# Mutating a minibinder against a Streptomyces SH3 domain-containing protein

The target is an SH3 domain-containing protein from Streptomyces.

Target sequence: MRMRAKVVTTIAAGLLAAAGMSAPTAAAVGQDTRAPASGQTVTNTWVYTWTSANIRSCASTQCSINYTVPANYELSAICWAHGQWVSQNGVSHDKWVLLGSGSSWIWGGLLKGNQTGNVPNQC

Starting binder: EEEDDDDDADDPNFDFQAVKETLVDMIESGASAEIIEDLLNVMAPKHRRKAERWLRKYLAELAAS

Predicted starting complex, target first:
């Protein structure tokens, strides 16, 4: 007999086409998608710690600490994002700030100013 | 006998002594070059230049010792 081991080869065509190349197709630049995702103009905001602060490898206290900076320390910041919810020093929120290196994060509650250290742009 | 950095004025937003201590701690803890570069990349350009100049001298002294 037959009609037994019918294996359906699932072909999910075309969904994994990541534009791995930096597509220079400038014409339709910055319309529908978030052009900021590839914004090469790093317009940094300066933020300042109000206390000693751990700078982490991602937006969570579970991420490794890259280094620690003292209070009143000036840092270049790019944007903010939601990350781990942290409650510390009477402040409680989940906003984290991506620093100017593009690879390090600080919890916004450690910064002077508002919950994002006055960083306006969300990543 | 070489000058280290005697032209440094007090910058209220740049605690150069704290930066030196952080860099020394990172090096003694075996921090990767990428992590050290991360710290340098979050500084203002004028502060980064000063920190890099000091760091190069520090590393040269370590290699000579």
């Amino acid at each position: 007999m037959r009609m037994r081991a019918k294996v359906v080869t699932t072909i999910a065509a075309g969904l994994l086409a990541a534009a791995g190349m930096s597509a220079p197709t400038a014409a339709a630049v910055g319309q529908d998608t978030r052009a900021p995702a590839s914004g090469q103009t790093v317009t940094n905001t300066w933020v300042y710690t109000w206390t000693s602060a751990n700078i982490r490898s991602c937006a969570s206290t579970q991420c490794s600490i890259n280094y620690t900076v003292p209070a009143n320390y000036e840092l270049s910041a790019i944007c903010w994002a939601h990350g781990q919810w942290v409650s510390q020093n009477g402040v409680s929120h989940d906003k984290w700030v991506l620093l100017g290196s593009g690879s390090s994060w600080i919890w916004g509650g450690l910064l002077k100013g508002n919950q994002t250290g006055n960083v306006p742009n969300q990543c | 006998e070489e000058e280290d950095d005697d032209d440094d004025a007090d910058d209220p937003n740049f605690d150069f002594q704290a930066v030196k201590e952080t860099l020394v701690d990172m090096i003694e803890s075996g921090a990767s070059a990428e992590i050290i570069e991360d710290l340098l990349n979050v500084m203002a350009p004028k502060h980064r230049r000063k920190a890099e100049r000091w760091l190069r001298k520090y590393l040269a002294e370590l290699a000579a010792s």

Every structure and outcome here comes from computation, not from laboratory measurement.

## The binder's second helix

Q: Step 1 makes V42T in the starting design, our baseline. What happens?

A: The mutation is computed to be strongly unfavorable, and the binder can no longer be placed reliably. Val42 rests against the target's Leu75, Leu99 and Ser101, and its backbone hydrogen-bonds to that of target Ser76. Threonine swaps a methyl for a hydroxyl, which may weaken the hydrophobic fit in this design.

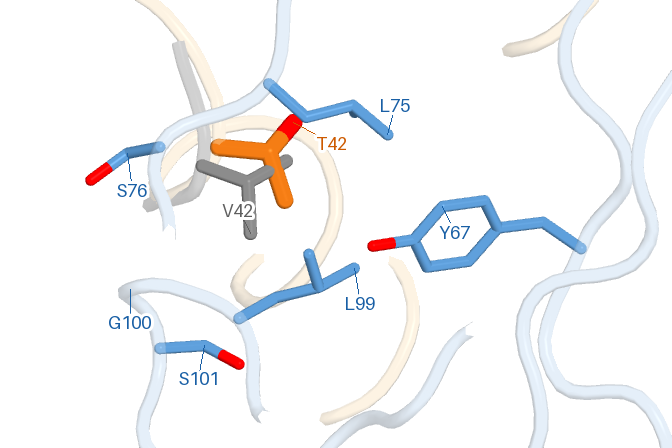
V42T overlaid on the earlier pose near target Leu75, Ser76, Leu99 and Ser101, with the old side chain gray, the new one orange and target residues blue. The close-ups each come from a single predicted structure, whose polar contacts are dashed; a bond that most other predictions lack is treated as absent in the text.

Q: How does I35R fare in step 2?

A: It comes out far behind in the prediction, with no dependable binding mode. Ile35 lies against target Asn66, and a long, charged arginine is probably a poor substitute for that compact nonpolar surface.

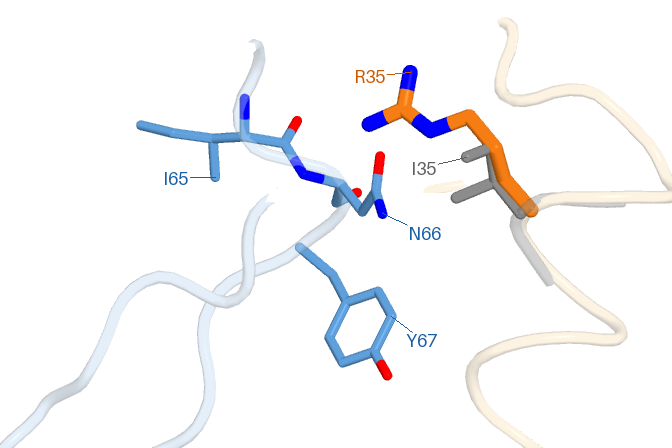
I35R overlaid on the earlier pose, beside target Ile65, Asn66 and Tyr67.

Q: What does L39F do in step 3?

A: It is predicted to improve binding and becomes the baseline. The binder repositions, with Phe39 meeting target Tyr67 just as Leu39 did. An aromatic ring plausibly offers the tyrosine a broader surface.

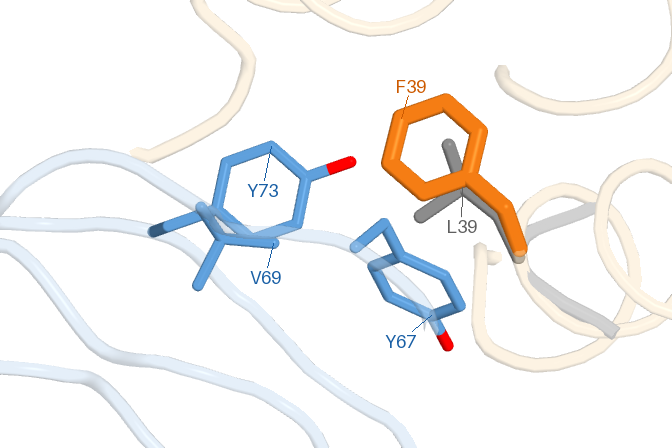
L39F with target Tyr67, Val69 and Tyr73.

Q: Step 4 makes V42T with Phe39 in place. What results?

A: The prediction is unfavorable, so valine stays. Thr42 keeps the target's Leu75 and Leu99 and the backbone bond to Ser76, but leaves Ser101. Binder Asp38 also stops leaning on target Tyr67, suggesting a looser fit in this arrangement.

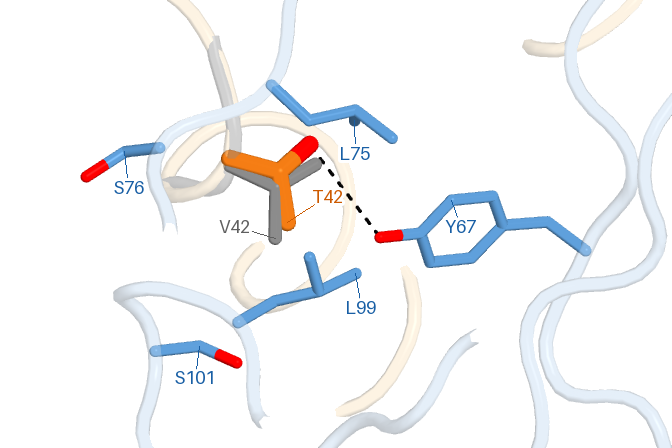
V42T among target Leu75, Ser76, Leu99 and Ser101.

Q: What follows from D38I in step 5?

A: It is predicted to impair binding severely, leaving the binder's placement uncertain. Asp38 hydrogen-bonds to the target's Tyr67, Ser101 and Ser104. Isoleucine's side chain cannot accept hydrogen bonds, so those hydroxyls would lose their partner.

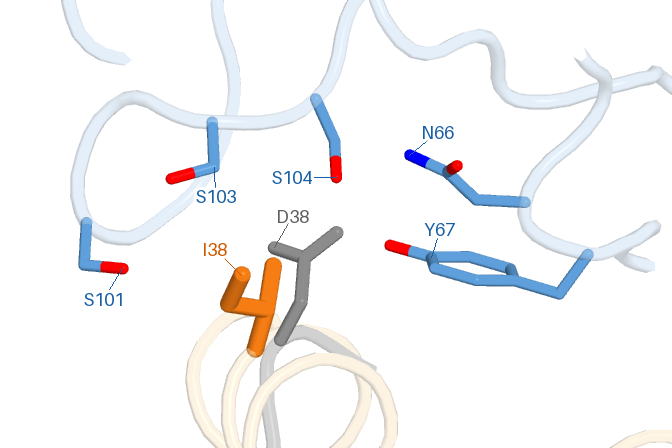
D38I with target Tyr67, Ser101 and Ser104.

## The edges of the interface

Q: Step 6 reverses a charge in the first helix with E21R. What is the effect?

A: The mutation is computed to be neutral and is not kept. Neither glutamate nor arginine touches the target consistently, which probably explains the indifference to charge.

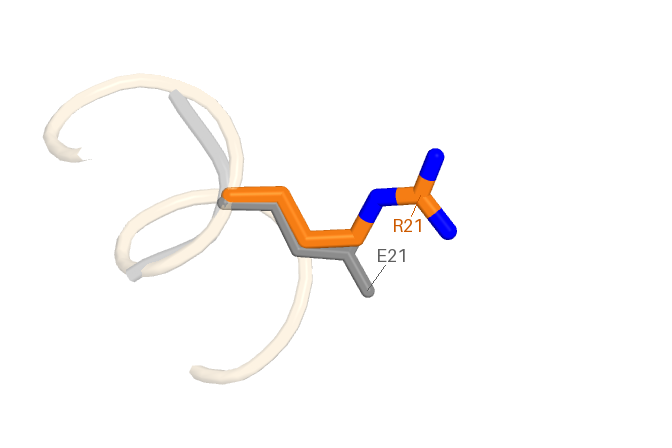
E21R, with no target residue near enough to show.

Q: And E34I, in the second helix, at step 7?

A: It comes out level in the prediction, so the baseline stands. Glu34 has no lasting target partner in this arrangement, and the hydrophobic isoleucine finds none either.

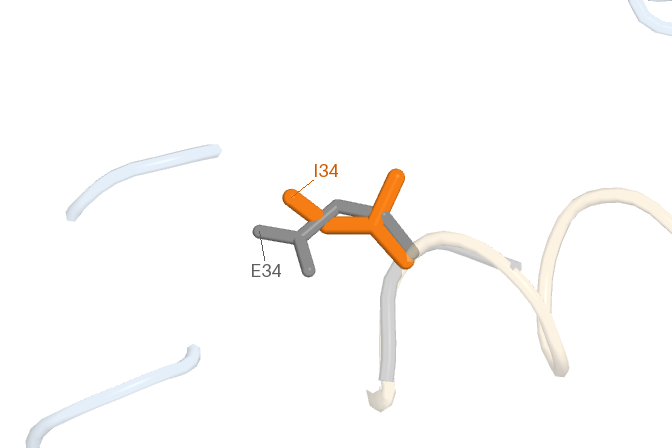
E34I, with no target residue in range.

Q: Step 8 puts P12K in the loop before the first helix. How does it compare?

A: Predicted binding is essentially unchanged, and proline stays. The binder moves, but both rigid proline and flexible lysine only graze target Asn72, apparently too lightly to matter.

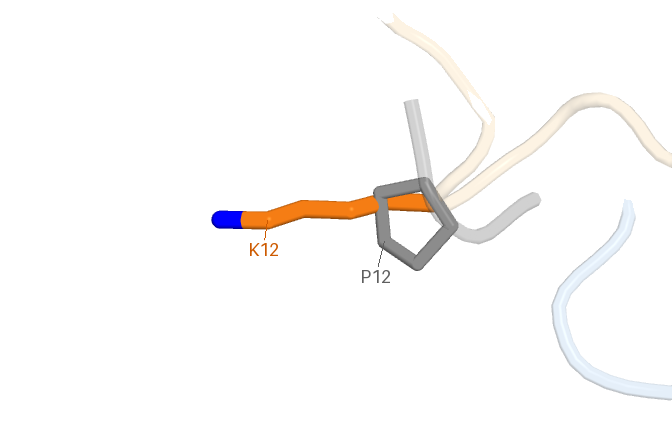
P12K, with no target residue close enough to draw.

## Around the target's Tyr67

Q: What does M26W do in the first helix at step 9?

A: It is computed to be highly unfavorable, and no reliable complex emerges. Met26 lies against target Tyr67. Methionine can bend to fit, whereas tryptophan's large, rigid rings may crowd the site.

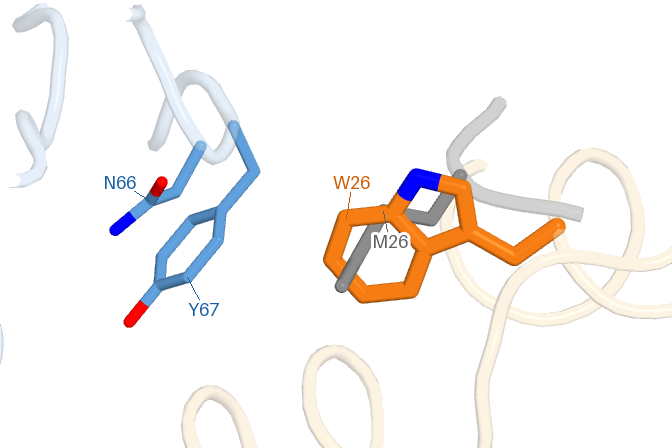
M26W beside target Asn66 and Tyr67.

Q: Step 10 makes T22I in the same helix. What happens?

A: It comes out far ahead in the prediction and becomes the baseline. Thr22 only brushes the target's Tyr67 and Thr68, while Ile22 settles against target Val69. Replacing a hydroxyl with hydrocarbon probably suits that nonpolar neighbor. As the binder readjusts, its Asp38 leaves target Tyr67 and hydrogen-bonds to target Asn66.

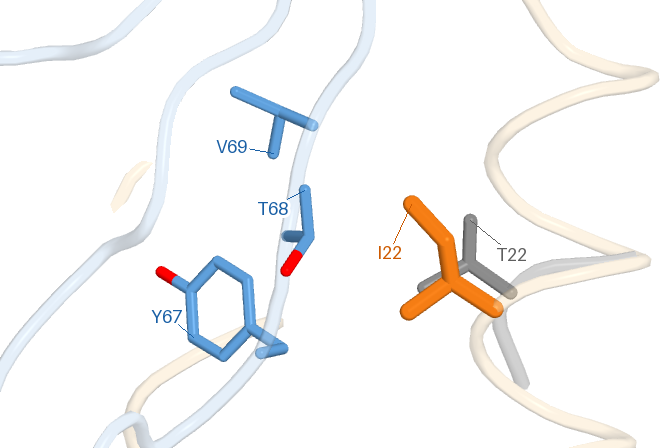
T22I with target Tyr67, Thr68 and Val69.

## The second helix and its surroundings

Q: How does A33L perform in step 11?

A: The computed effect is negligible, so alanine remains. Ala33 skims target Leu15, and the larger leucine makes no persistent contact. Its extra hydrophobic surface seems to go unused.

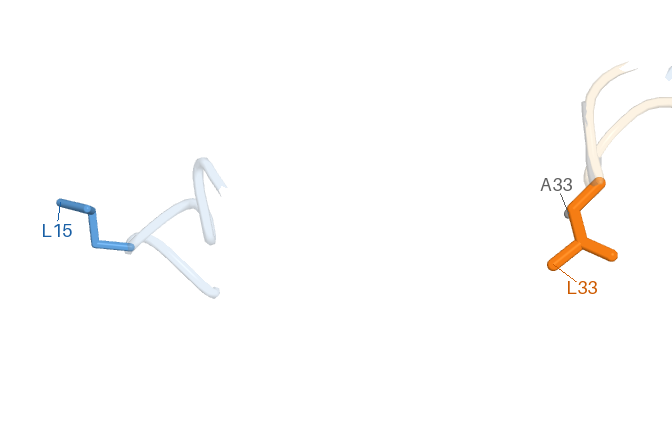
A33L near target Leu15.

Q: Step 12 makes V42T with both Phe39 and Ile22 present. What results?

A: This time it is predicted to improve binding, and it joins the baseline. Thr42 retains the target's Leu75 and the backbone bond to Ser76, giving up valine's contacts with Leu99, Gly100 and Ser101.

The binder also resettles. Its Asp15 gains target Tyr73, and its Ile22 gains target Tyr67 and Tyr73. Meanwhile, binder Asn13 leaves target Tyr48, and binder Asp38 loses its bond to target Asn66. The benefit may come from better seating of the first helix once Ile22 is available, which would explain why the same mutation falls behind in steps 1 and 4.

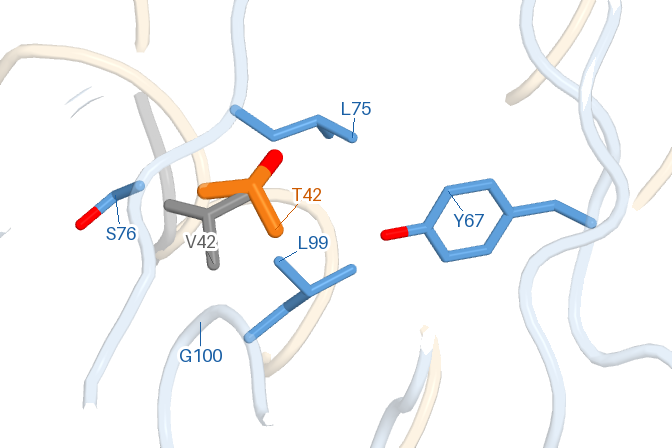
V42T with target Leu75, Ser76, Leu99 and Gly100.

Q: Step 13 trims a side chain in the third helix with R56A. What is the effect?

A: The prediction is a tie, and arginine stays. Although the binder's placement changes, neither residue engages the target steadily, so there seems to be little to lose.

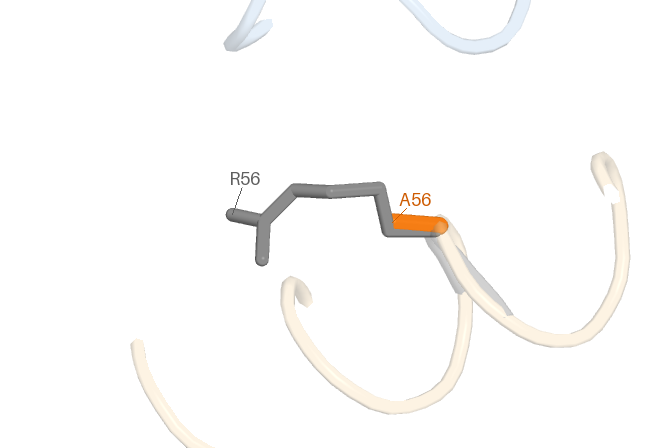
R56A, with no target residue within drawing range.

Q: What does E34N do in step 14?

A: It is computed to be neutral and is not adopted. Glu34 now hydrogen-bonds to target Ser103, and asparagine does too, so that bond apparently needs no charge. In the altered arrangement, binder Ile27 and Ile36 reach target Ile11, and binder Leu55 reaches target Leu15. These added contacts bring no predicted gain.

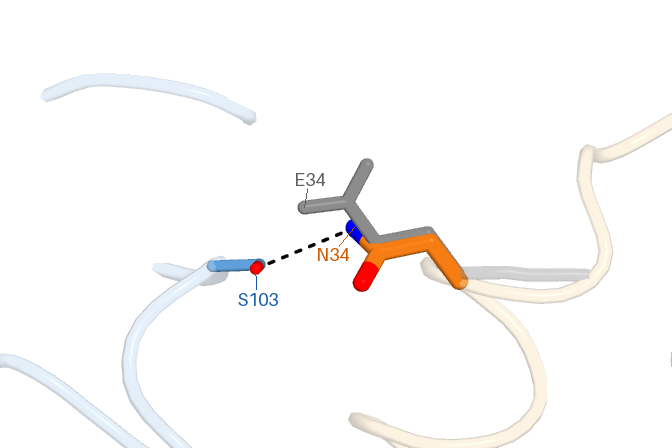
E34N beside target Ser103.

## The target's Tyr73 and serine-rich loop

Q: Step 15 makes A18L in the first helix. How does it fare?

A: It falls far behind in the prediction. Like alanine, leucine touches the target's Pro70 and Tyr73, but the binder is displaced. Its Asp15 loses target Tyr73, and its Ile22 loses target Val69. The added bulk probably props the helix away from the surface.

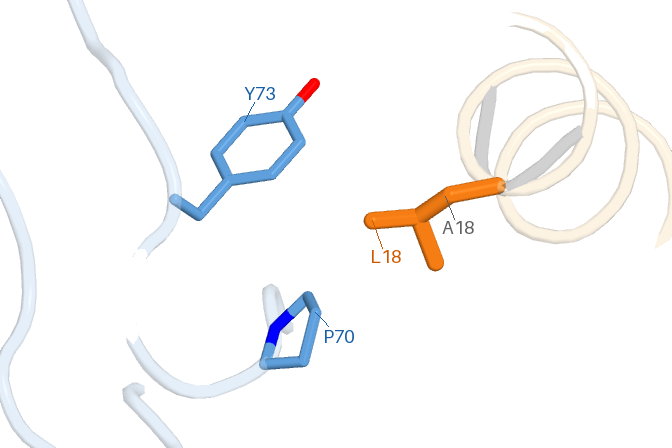
A18L with target Pro70 and Tyr73.

Q: What follows from D38S in step 16?

A: It is predicted to impair binding greatly. In this baseline, Asp38 hydrogen-bonds to the target's backbone at Ser101, Gly102 and Ser103, and to the side chains of Ser101 and Ser104. Serine makes only glancing contact there.

The binder moves, with its Asn41 losing target Gly100 and a hydrogen bond to Ser101, and its Asp15 losing target Tyr73. Together with D38I, this suggests that the loop needs the reach and hydrogen-bond acceptors of a carboxylate.

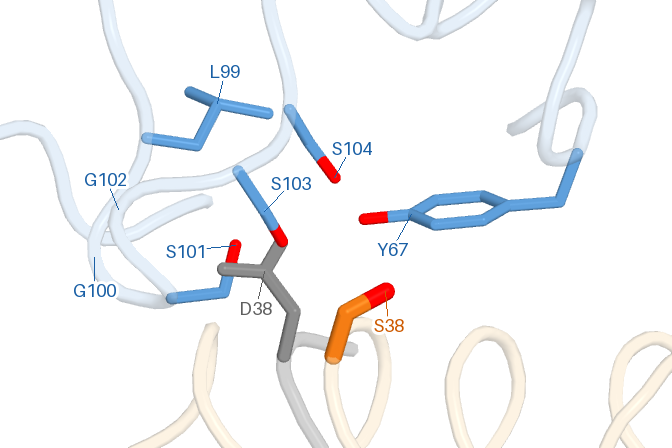
D38S with target Tyr67 and the stretch from Leu99 to Ser104.

## The third helix and its approach

Q: How does R56K compare in step 17?

A: Predicted binding stays about the same, as does the baseline. Lysine preserves the charge and, despite some binder movement, holds no target contact, just like arginine. As with R56A, the side chain appears to matter little.

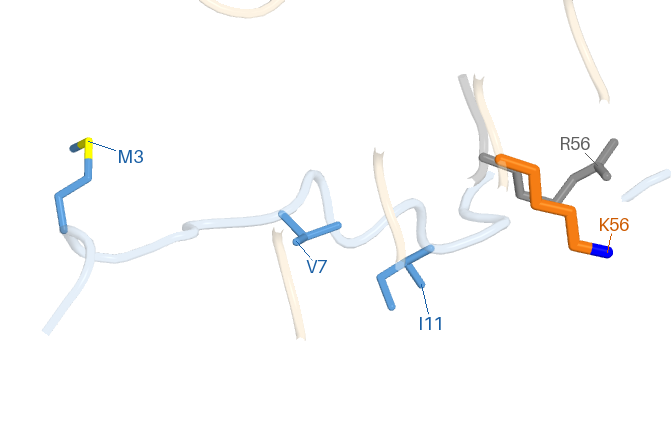
R56K with target Met3, Val7 and Ile11.

Q: Step 18 makes M43L in the loop after the second helix. What happens?

A: The mutation is computed to be very unfavorable, with no trustworthy placement of the binder. Met43 only grazes target Trp46, so its contacts do not explain the loss. Branched leucine might disturb the binder's own loop.

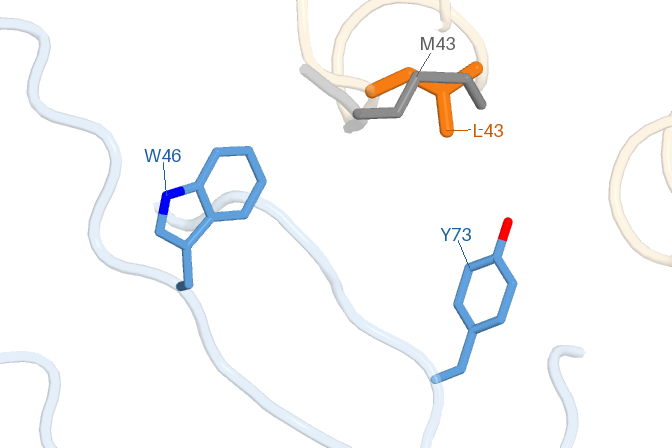
M43L near target Trp46 and Tyr73.

Q: What does T42Y do at the end of the second helix in step 19?

A: It comes out far behind, and the prediction finds no convincing binding mode. Thr42 sits against target Leu75, with its backbone bonded to target Ser76. Tyrosine is probably too large for a site that accommodates valine or, in the right setting, threonine.

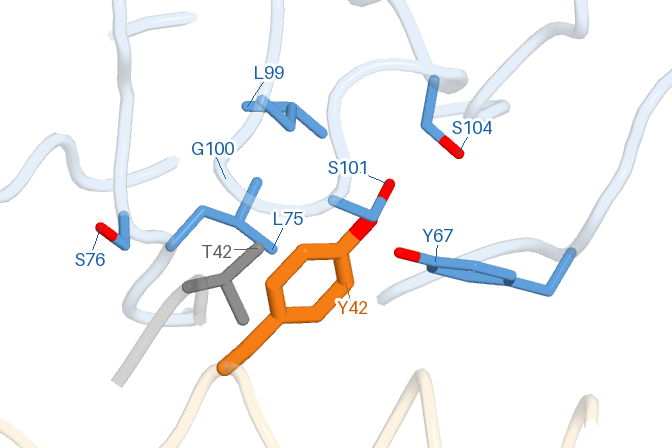
T42Y with target Leu75, Ser76, Leu99 and Ser101.

## What the target wants

The best design carries L39F, T22I and V42T. It comes out far ahead of the start in the prediction, with a confidently modelled interface.

Final binder: EEEDDDDDADDPNFDFQAVKEILVDMIESGASAEIIEDFLNTMAPKHRRKAERWLRKYLAELAAS

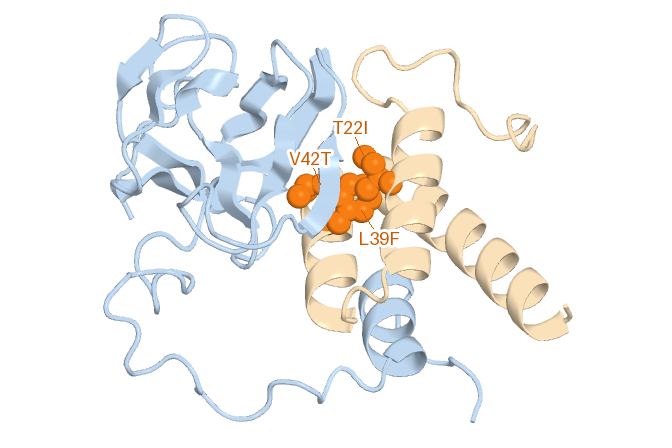
The final complex, with the target pale blue, the binder pale orange and the mutated side chains as orange spheres.

The predictions favor nonpolar side chains around the target's Tyr67, Val69 and Tyr73. Binder Ile22 spans this patch, while aromatic Phe39 and flexible Met26 meet Tyr67. Nearby, binder Ile35 covers target Asn66, and binder position 18 does best kept small against target Pro70 and Tyr73.

At the target's loop from Gly100 to Ser104, the predictions favor hydrogen bonding centered on binder Asp38, with binder Asn41 alongside. Binder position 42 needs a compact side chain beside target Leu75, with its backbone bonded to target Ser76. Threonine is preferred there only in the design that already has Ile22 and Phe39.

The predictions argue against added bulk at binder positions 18, 26 and 42, arginine at 35, leucine at 43, and isoleucine or serine at 38. The mutations tried at binder positions 12, 21, 33, 34 and 56 make little computed difference.